# A helical minibinder against UPF0231 protein OA57_07770

The starting design is a 69-residue minibinder that rests its second and third helices against strands and loops of its target, the UPF0231 protein OA57_07770 from Pasteurellaceae.

Target sequence: MDFQFRYDHLGRTVAACSMEHEAIANWINSEIYADQQKLAEVFMLVDAVKRSANPQQEQRLIGHEFSLSLNAEEVMVQANSLAFDSNDELEDGFSYYDQESLAFCGLEDFERFIAQYRTFIQGD

Starting design: SEIAFMISRVEYQIASGEGDLDELRARIYELMRYLRENDPDSPEAKRMIRRLQFLLLRIWQIRRAQAQQ

A model of the two together, with the target as the first chain:
Amino acid sequence: MDFQFRYDHLGRTVAACSMEHEAIANWINSEIYADQQKLAEVFMLVDAVKRSANPQQEQRLIGHEFSLSLNAEEVMVQANSLAFDSNDELEDGFSYYDQESLAFCGLEDFERFIAQYRTFIQGD
Amino acid sequence: SEIAFMISRVEYQIASGEGDLDELRARIYELMRYLRENDPDSPEAKRMIRRLQFLLLRIWQIRRAQAQQ
């Protein structure tokens, strides 16, 4: 997983991910946005799934625009406009997936991403 | 193309319940890595990656349903 962190011209933190991981960057920029307490919650969810006896046991963090789902193996980010699970009604919901709305990565890659983001937002 | 055929096979196996979900997931990640490494800027590669991400979502939903029974 390839990622970068920078400050924009207004001094705001910006994460960028390549190609298939763009939704993960969009999630951290909109839902966390350098908030240390929200980021600490994410680390606690990672610890919870790593301690679970069931590697498929899922933790979720539902945001305003994006939702994070994780287990001991994988992390999924979905835009809430596409993530509302209503597989028992209308059938055209999947026709508009794009790189900005859905992303997956391994839990180890995600841990490295959030750890480096934490270092970046602390100023070094 | 050969990659499109491989994606269609994985899609069929997920839809039919055939095969091991862990192996299918690993195959999807291999195909995405291949596309990223060999043709990263192609509109076709981007479309194939979106199909593969959708298949990962289907696998996630199947496992979520299994965990709730």
């Amino acid at each position: 997983m390839d990622f970068q962190f920078r400050y924009d011209h207004l001094g705001r933190t910006v994460a960028a991910c390549s190609m298939e991981h763009e939704a993960i960057a969009n999630w951290i920029n909109s839902e966390i946005y350098a908030d240390q307490q929200k980021l600490a919650e994410v680390f606690m969810l990672v610890d919870a799934v790593k301690r679970s006896a069931n590697p498929q046991q899922e933790q979720r963090l539902i945001g305003h625009e994006f939702s994070l789902s994780l287990n001991a193996e994988e992390v999924m980010v979905q835009a809430n406009s596409l993530a509302f699970d209503s597989n028992d009604e209308l059938e055209d919901g999947f026709s508009y997936y794009d790189q900005e709305s859905l992303a997956f990565c391994g839990l180890e890659d995600f841990e490295r991403f959030i750890a480096q983001y934490r270092t970046f937002i602390q100023g070094d | 193309s050969e990659i499109a055929f491989m994606i269609s096979r994985v899609e069929y196996q997920i839809a039919s319940g055939e095969g091991d979900l862990d192996e299918l997931r690993a195959r999807i990640y291999e195909l995405m890595r291949y596309l990223r490494e060999n043709d990263p800027d192609s509109p076709e590669a981007k479309r194939m990656i979106r199909r593969l991400q959708f298949l990962l979502l289907r696998i996630w939903q199947i496992r979520r349903a299994q965990a709730q029974q």

On binder helix 3, Leu56, Leu57 and Trp60 cover a patch that includes target Met76, Leu102 and Phe104. Around them, binder arginines form salt bridges with target Glu20, Glu58, Glu73 and Glu74.

All structures and effects on binding described here are inferred by computation, and none has been measured. Each mutant is made from, and compared with, the best design so far, called the reference. Residues belong to the binder unless marked as the target's.

## The contact face of helix 3

The swap p.Arg63Ser leaves predicted binding about the same. Arg63 forms a salt bridge with target Glu73, whereas the short serine only grazes target Gln56. That bridge seems dispensable in the starting design, which remains the reference.

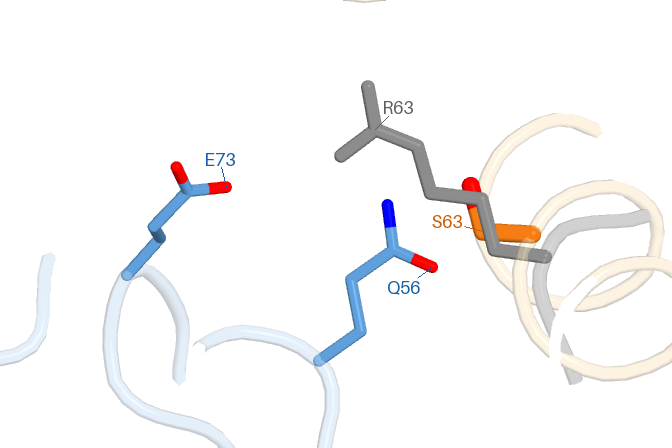
The p.Arg63Ser swap, with the old side chain in gray, the new one in orange, and target Gln56 and Glu73 in blue. Only one of the repeated predictions is pictured each time, with dashes for its possible hydrogen bonds; the discussion ignores those that don't recur across predictions.

With p.Phe54Gly, the prediction is again level, and the swap is not kept. The ring's packing against target Tyr97 disappears, while Lys46 gains contact with target Met19 and Arg50 with target Gln99, which may compensate.

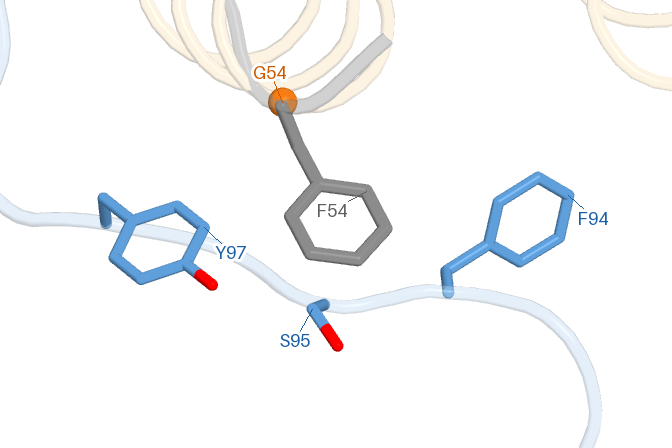
The p.Phe54Gly swap beside target Phe94, Ser95 and Tyr97.

The p.Trp60Met mutant is predicted to bind far worse. Tryptophan hydrogen-bonds to target Glu58 and spreads across target Ser69, Leu70, Glu74, Met76 and Phe104. Methionine reaches only target Met76, and Arg25 and Tyr29 stop packing against target Glu74. A slim, flexible chain probably cannot cover the surface that the broad indole ring does, so Trp60 stays.

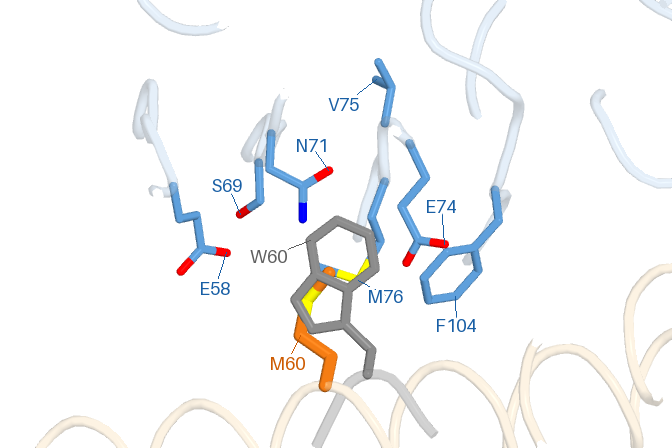
The p.Trp60Met swap among target Glu58, Ser69, Glu74, Met76 and Phe104.

## The two ends of helix 3

Near the helix's C-terminal end, p.Arg64Lys is predicted to strengthen binding. Both side chains pair with target Glu58, but arginine also lies close to the positive charge of target Arg60, which lysine avoids. Relief of that repulsion is a plausible cause, although helix 2 also gains contacts: Met32 with target Glu20, and Arg36 with target Asp2 and Ser18. This mutant becomes the reference.

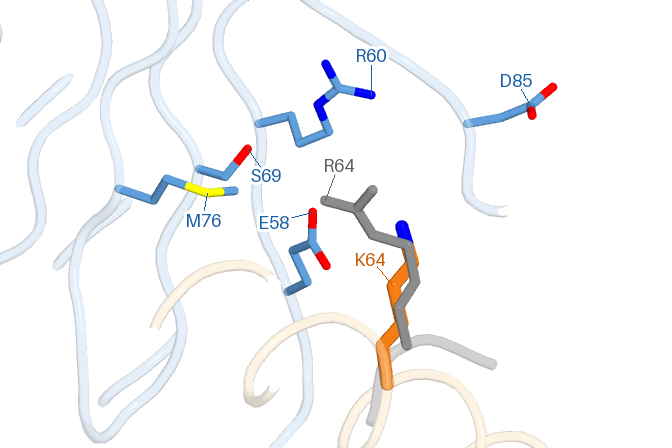
The p.Arg64Lys swap with target Glu58, Arg60, Ser69, Met76 and Asp85.

At the other end, p.Lys46Arg comes out neither ahead nor behind in the prediction. Lysine rests against target Gln99. Arginine adds hydrogen bonds there, touches target Met19 and forms a salt bridge with target Glu22. The cost of taking polar groups out of water may cancel these gains, and Lys46 is retained.

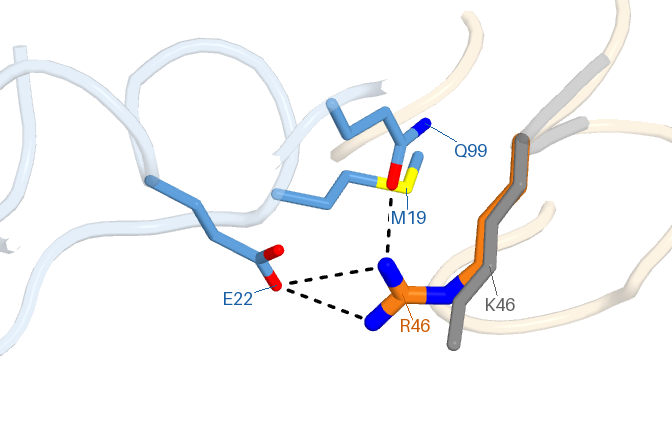
The p.Lys46Arg swap near target Met19, Glu22 and Gln99.

The swap p.Lys64Phe is predicted to destabilize the complex greatly. The salt bridge to target Glu58 gives way to a glancing contact, while Met32 loses its packing against target Glu20 and Trp60 against target Asn71. Unlike lysine or arginine, a phenyl ring offers the carboxylate no opposite charge, which likely explains the loss. Lys64 stays.

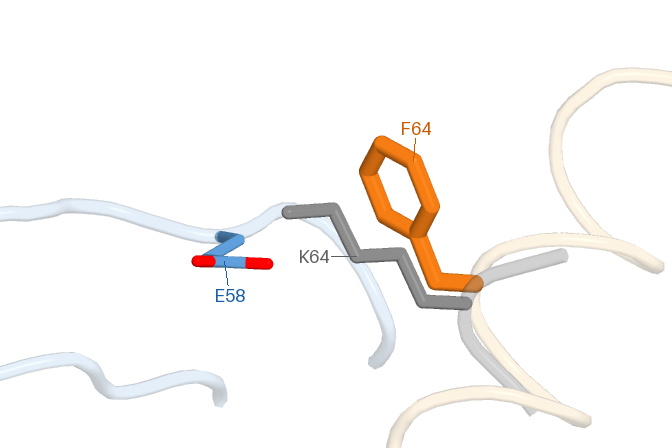
The p.Lys64Phe swap next to target Glu58.

The charge reversal p.Arg63Glu falls far behind in the prediction and is dropped. In the reference, Arg63 lies against target Gln56 and pairs with target Glu73. The mutant cannot be placed reliably on the target, so repulsion between the glutamates is only a chemical inference.

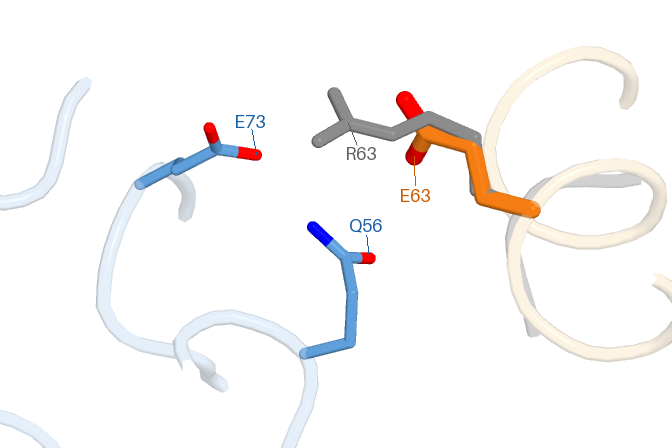
The p.Arg63Glu swap, overlaid on the reference's pose, with target Gln56 and Glu73.

At the same site, p.Arg63Ala is predicted to weaken binding, though less severely. Alanine gives up the bridge to target Glu73 and scarcely reaches target Gln56, while Trp60 gains a hydrogen bond to target Glu58. Serine also loses the bridge, yet is tolerated in the starting design, so the cost may depend on the neighbor at position 64 or on the replacement's polarity. The reference is unchanged.

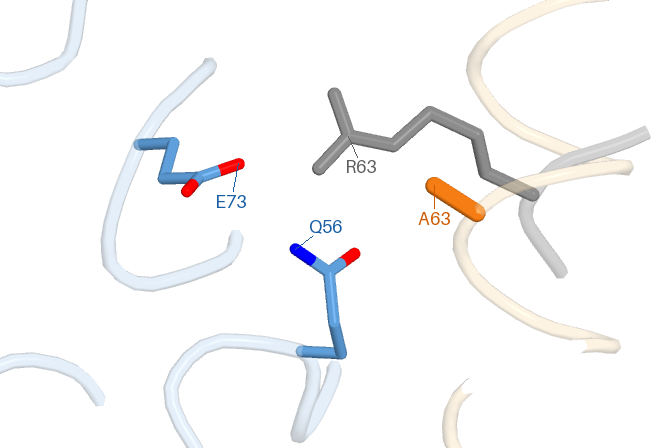
The p.Arg63Ala swap beside target Gln56 and Glu73.

## The central patch and helix 2

The p.Leu56Arg mutant is predicted to bind much worse. Leucine sits against target Phe104, and arginine keeps that contact while adding a salt bridge to target Glu74. However, Tyr29 loses its packing against target Glu74, Phe104 and Cys105. The long, charged chain appears to disturb its neighbor by more than the bridge repays, so Leu56 is kept.

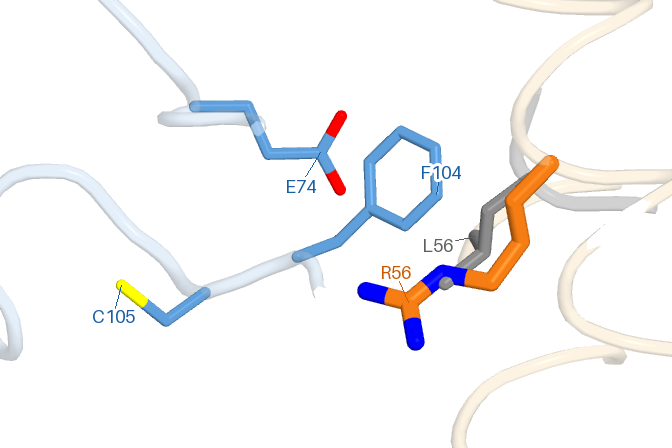
The p.Leu56Arg swap with target Glu74, Phe104 and Cys105.

On helix 2, p.Arg36Phe is predicted to weaken binding sharply. The ring still contacts target Ser18 and Glu20 and adds target Met19, but the salt bridges to target Asp2 and Glu20 vanish. These acidic loops seem to need a positive charge more than added packing, and Arg36 stays.

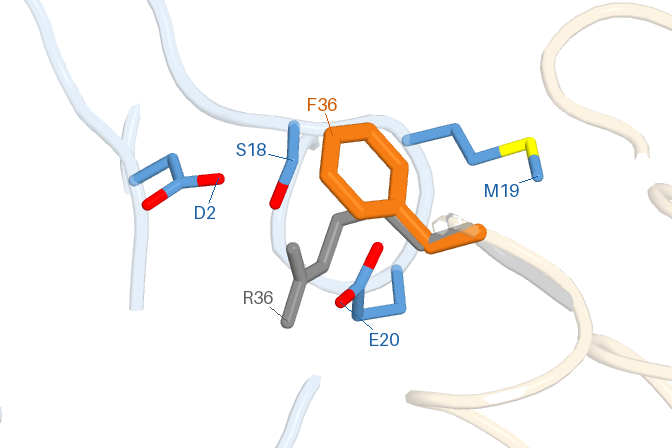
The p.Arg36Phe swap among target Asp2, Ser18, Met19 and Glu20.

Together, p.Tyr29Leu and p.Gln53Trp come out far behind in the prediction. In the reference, Tyr29 hydrogen-bonds to target Glu74 and touches target Phe104 and Cys105. Gln53, on helix 3, hydrogen-bonds to the backbone of target Glu20 and lies against target Leu102. Leucine lacks the hydroxyl and tryptophan may be too bulky, but the mutant has no dependable modelled position, and neither swap can be blamed alone. Both are discarded.

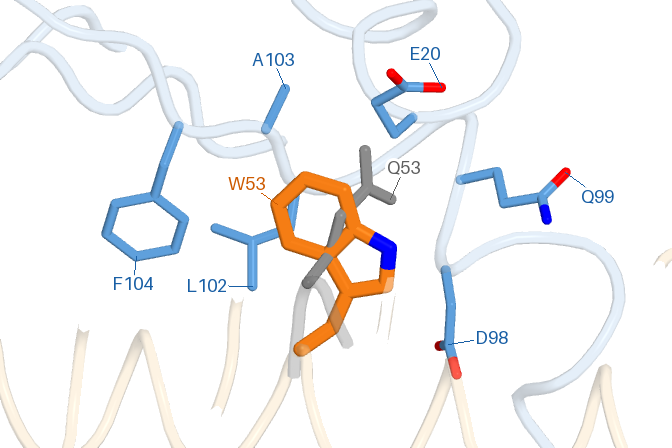
The p.Gln53Trp swap near target Glu20, Leu102, Ala103 and Phe104.

## Across the interface and its rim

Combining p.Asp39Asn with p.Arg63Glu is predicted to destabilize the complex. Position 39, in a loop, only brushes target Met19 with either side chain. Glu63 trades a salt bridge for likely repulsion from target Glu73 and Glu74. The contacts do not explain why the setback is milder than with p.Arg63Glu alone. Neither swap is kept.

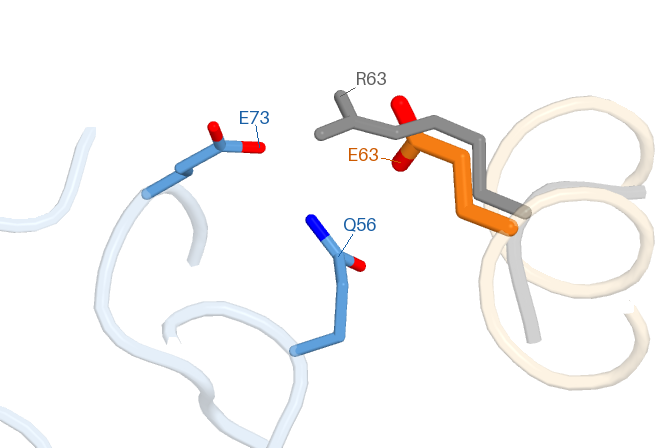
The p.Arg63Glu swap in the mutant that also carries p.Asp39Asn, with target Gln56 and Glu73.

A mutant carrying p.Leu56Ser and p.Arg63Glu is predicted to bind far worse and is set aside. Serine still touches target Phe104, though it offers less nonpolar surface, and Glu63 again faces target Glu73 and Glu74. Since p.Arg63Glu alone brings a large predicted loss, serine's share is unknown.

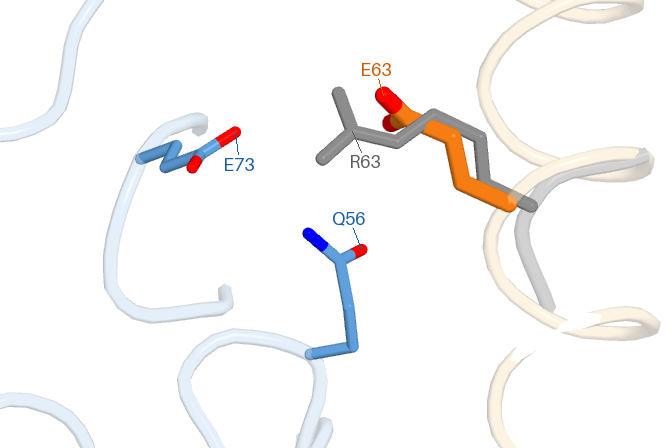
The p.Arg63Glu swap in the mutant that also carries p.Leu56Ser, with target Gln56 and Glu73.

The pair p.Arg50Ala and p.Arg63Lys comes out ahead in the prediction. Both helix 3 positions keep their partners: Ala50 lies against target Asp98, and Lys63 touches target Gln56 and pairs with target Glu73. These unchanged contacts do not account for the gain, and neither swap can be credited separately. Both enter the reference.

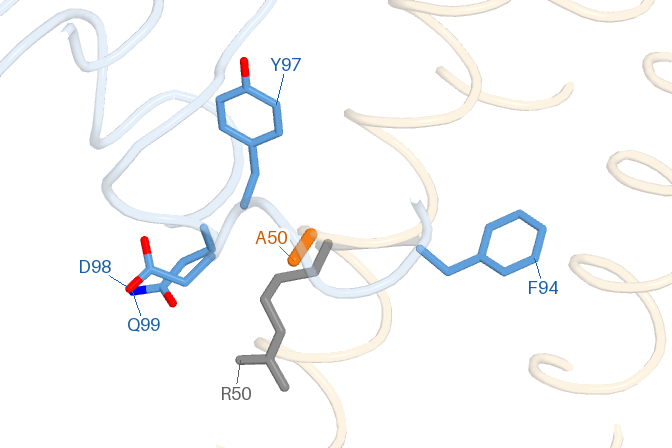
The p.Arg50Ala swap beside target Phe94, Tyr97, Asp98 and Gln99.

Predicted binding holds steady with p.Arg47Ala, early in helix 3. Neither side chain makes lasting contact with the target, which fits the lack of effect. The swap is not carried forward.

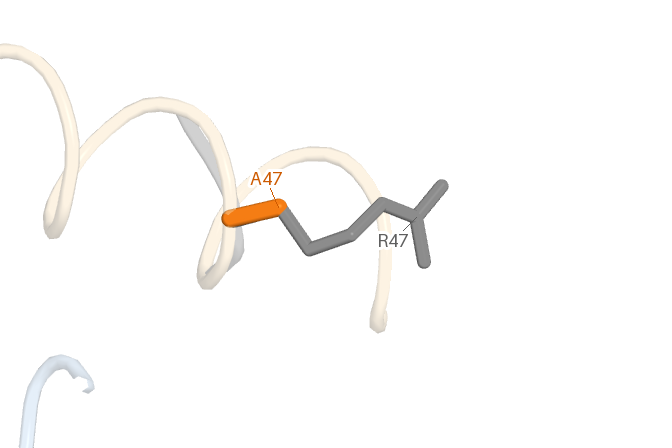
The p.Arg47Ala swap, with no target residue near enough to be drawn.

On helix 2, p.Met32Gln makes little difference to the prediction. Glutamine rests against target Glu20 as methionine does, suggesting that either chain of this length will serve. Meanwhile, Gln53 trades a hydrogen bond to the backbone of target Phe104 for bonds to the backbones of target Gln99 and Leu102. Met32 stays.

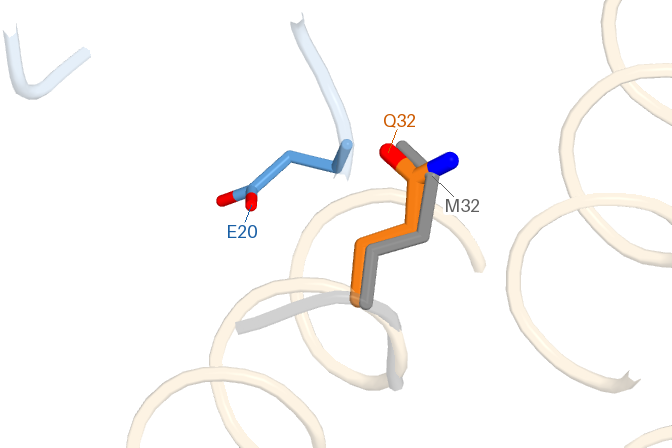
The p.Met32Gln swap next to target Glu20.

## The whole interface

The best design overall carries p.Arg50Ala, p.Arg63Lys and p.Arg64Lys. It is predicted to bind far better than the starting design, and its interface is modelled with confidence.

Final design: SEIAFMISRVEYQIASGEGDLDELRARIYELMRYLRENDPDSPEAKRMIARLQFLLLRIWQIKKAQAQQ

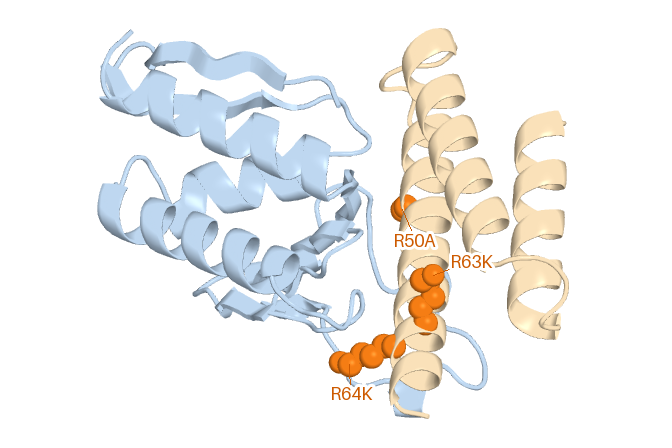
The whole final complex, with the target in pale blue, the binder in pale orange and the side chains that differ from the start as orange spheres.

Against this target, the predictions favor a nonpolar center bordered by positive charge. At the center, they prefer a broad aromatic ring at binder position 60, over target Met76 and Phe104, and leucine at 56. They also favor keeping the hydrogen-bonding Tyr29 and Gln53, although these are tested only together.

At the border, they favor Arg36 facing target Asp2 and Glu20, lysine at 64 facing target Glu58, and a positive residue at 63 facing target Glu73, with Lys63 alongside Ala50 doing best. Positions 32, 46, 47 and 54 tolerate the swaps tried. The predictions argue against an acid at 63, phenylalanine in place of the charge at 36 or 64, a slimmer chain at 60, and an arginine at 56 that gains a salt bridge at the expense of neighboring packing.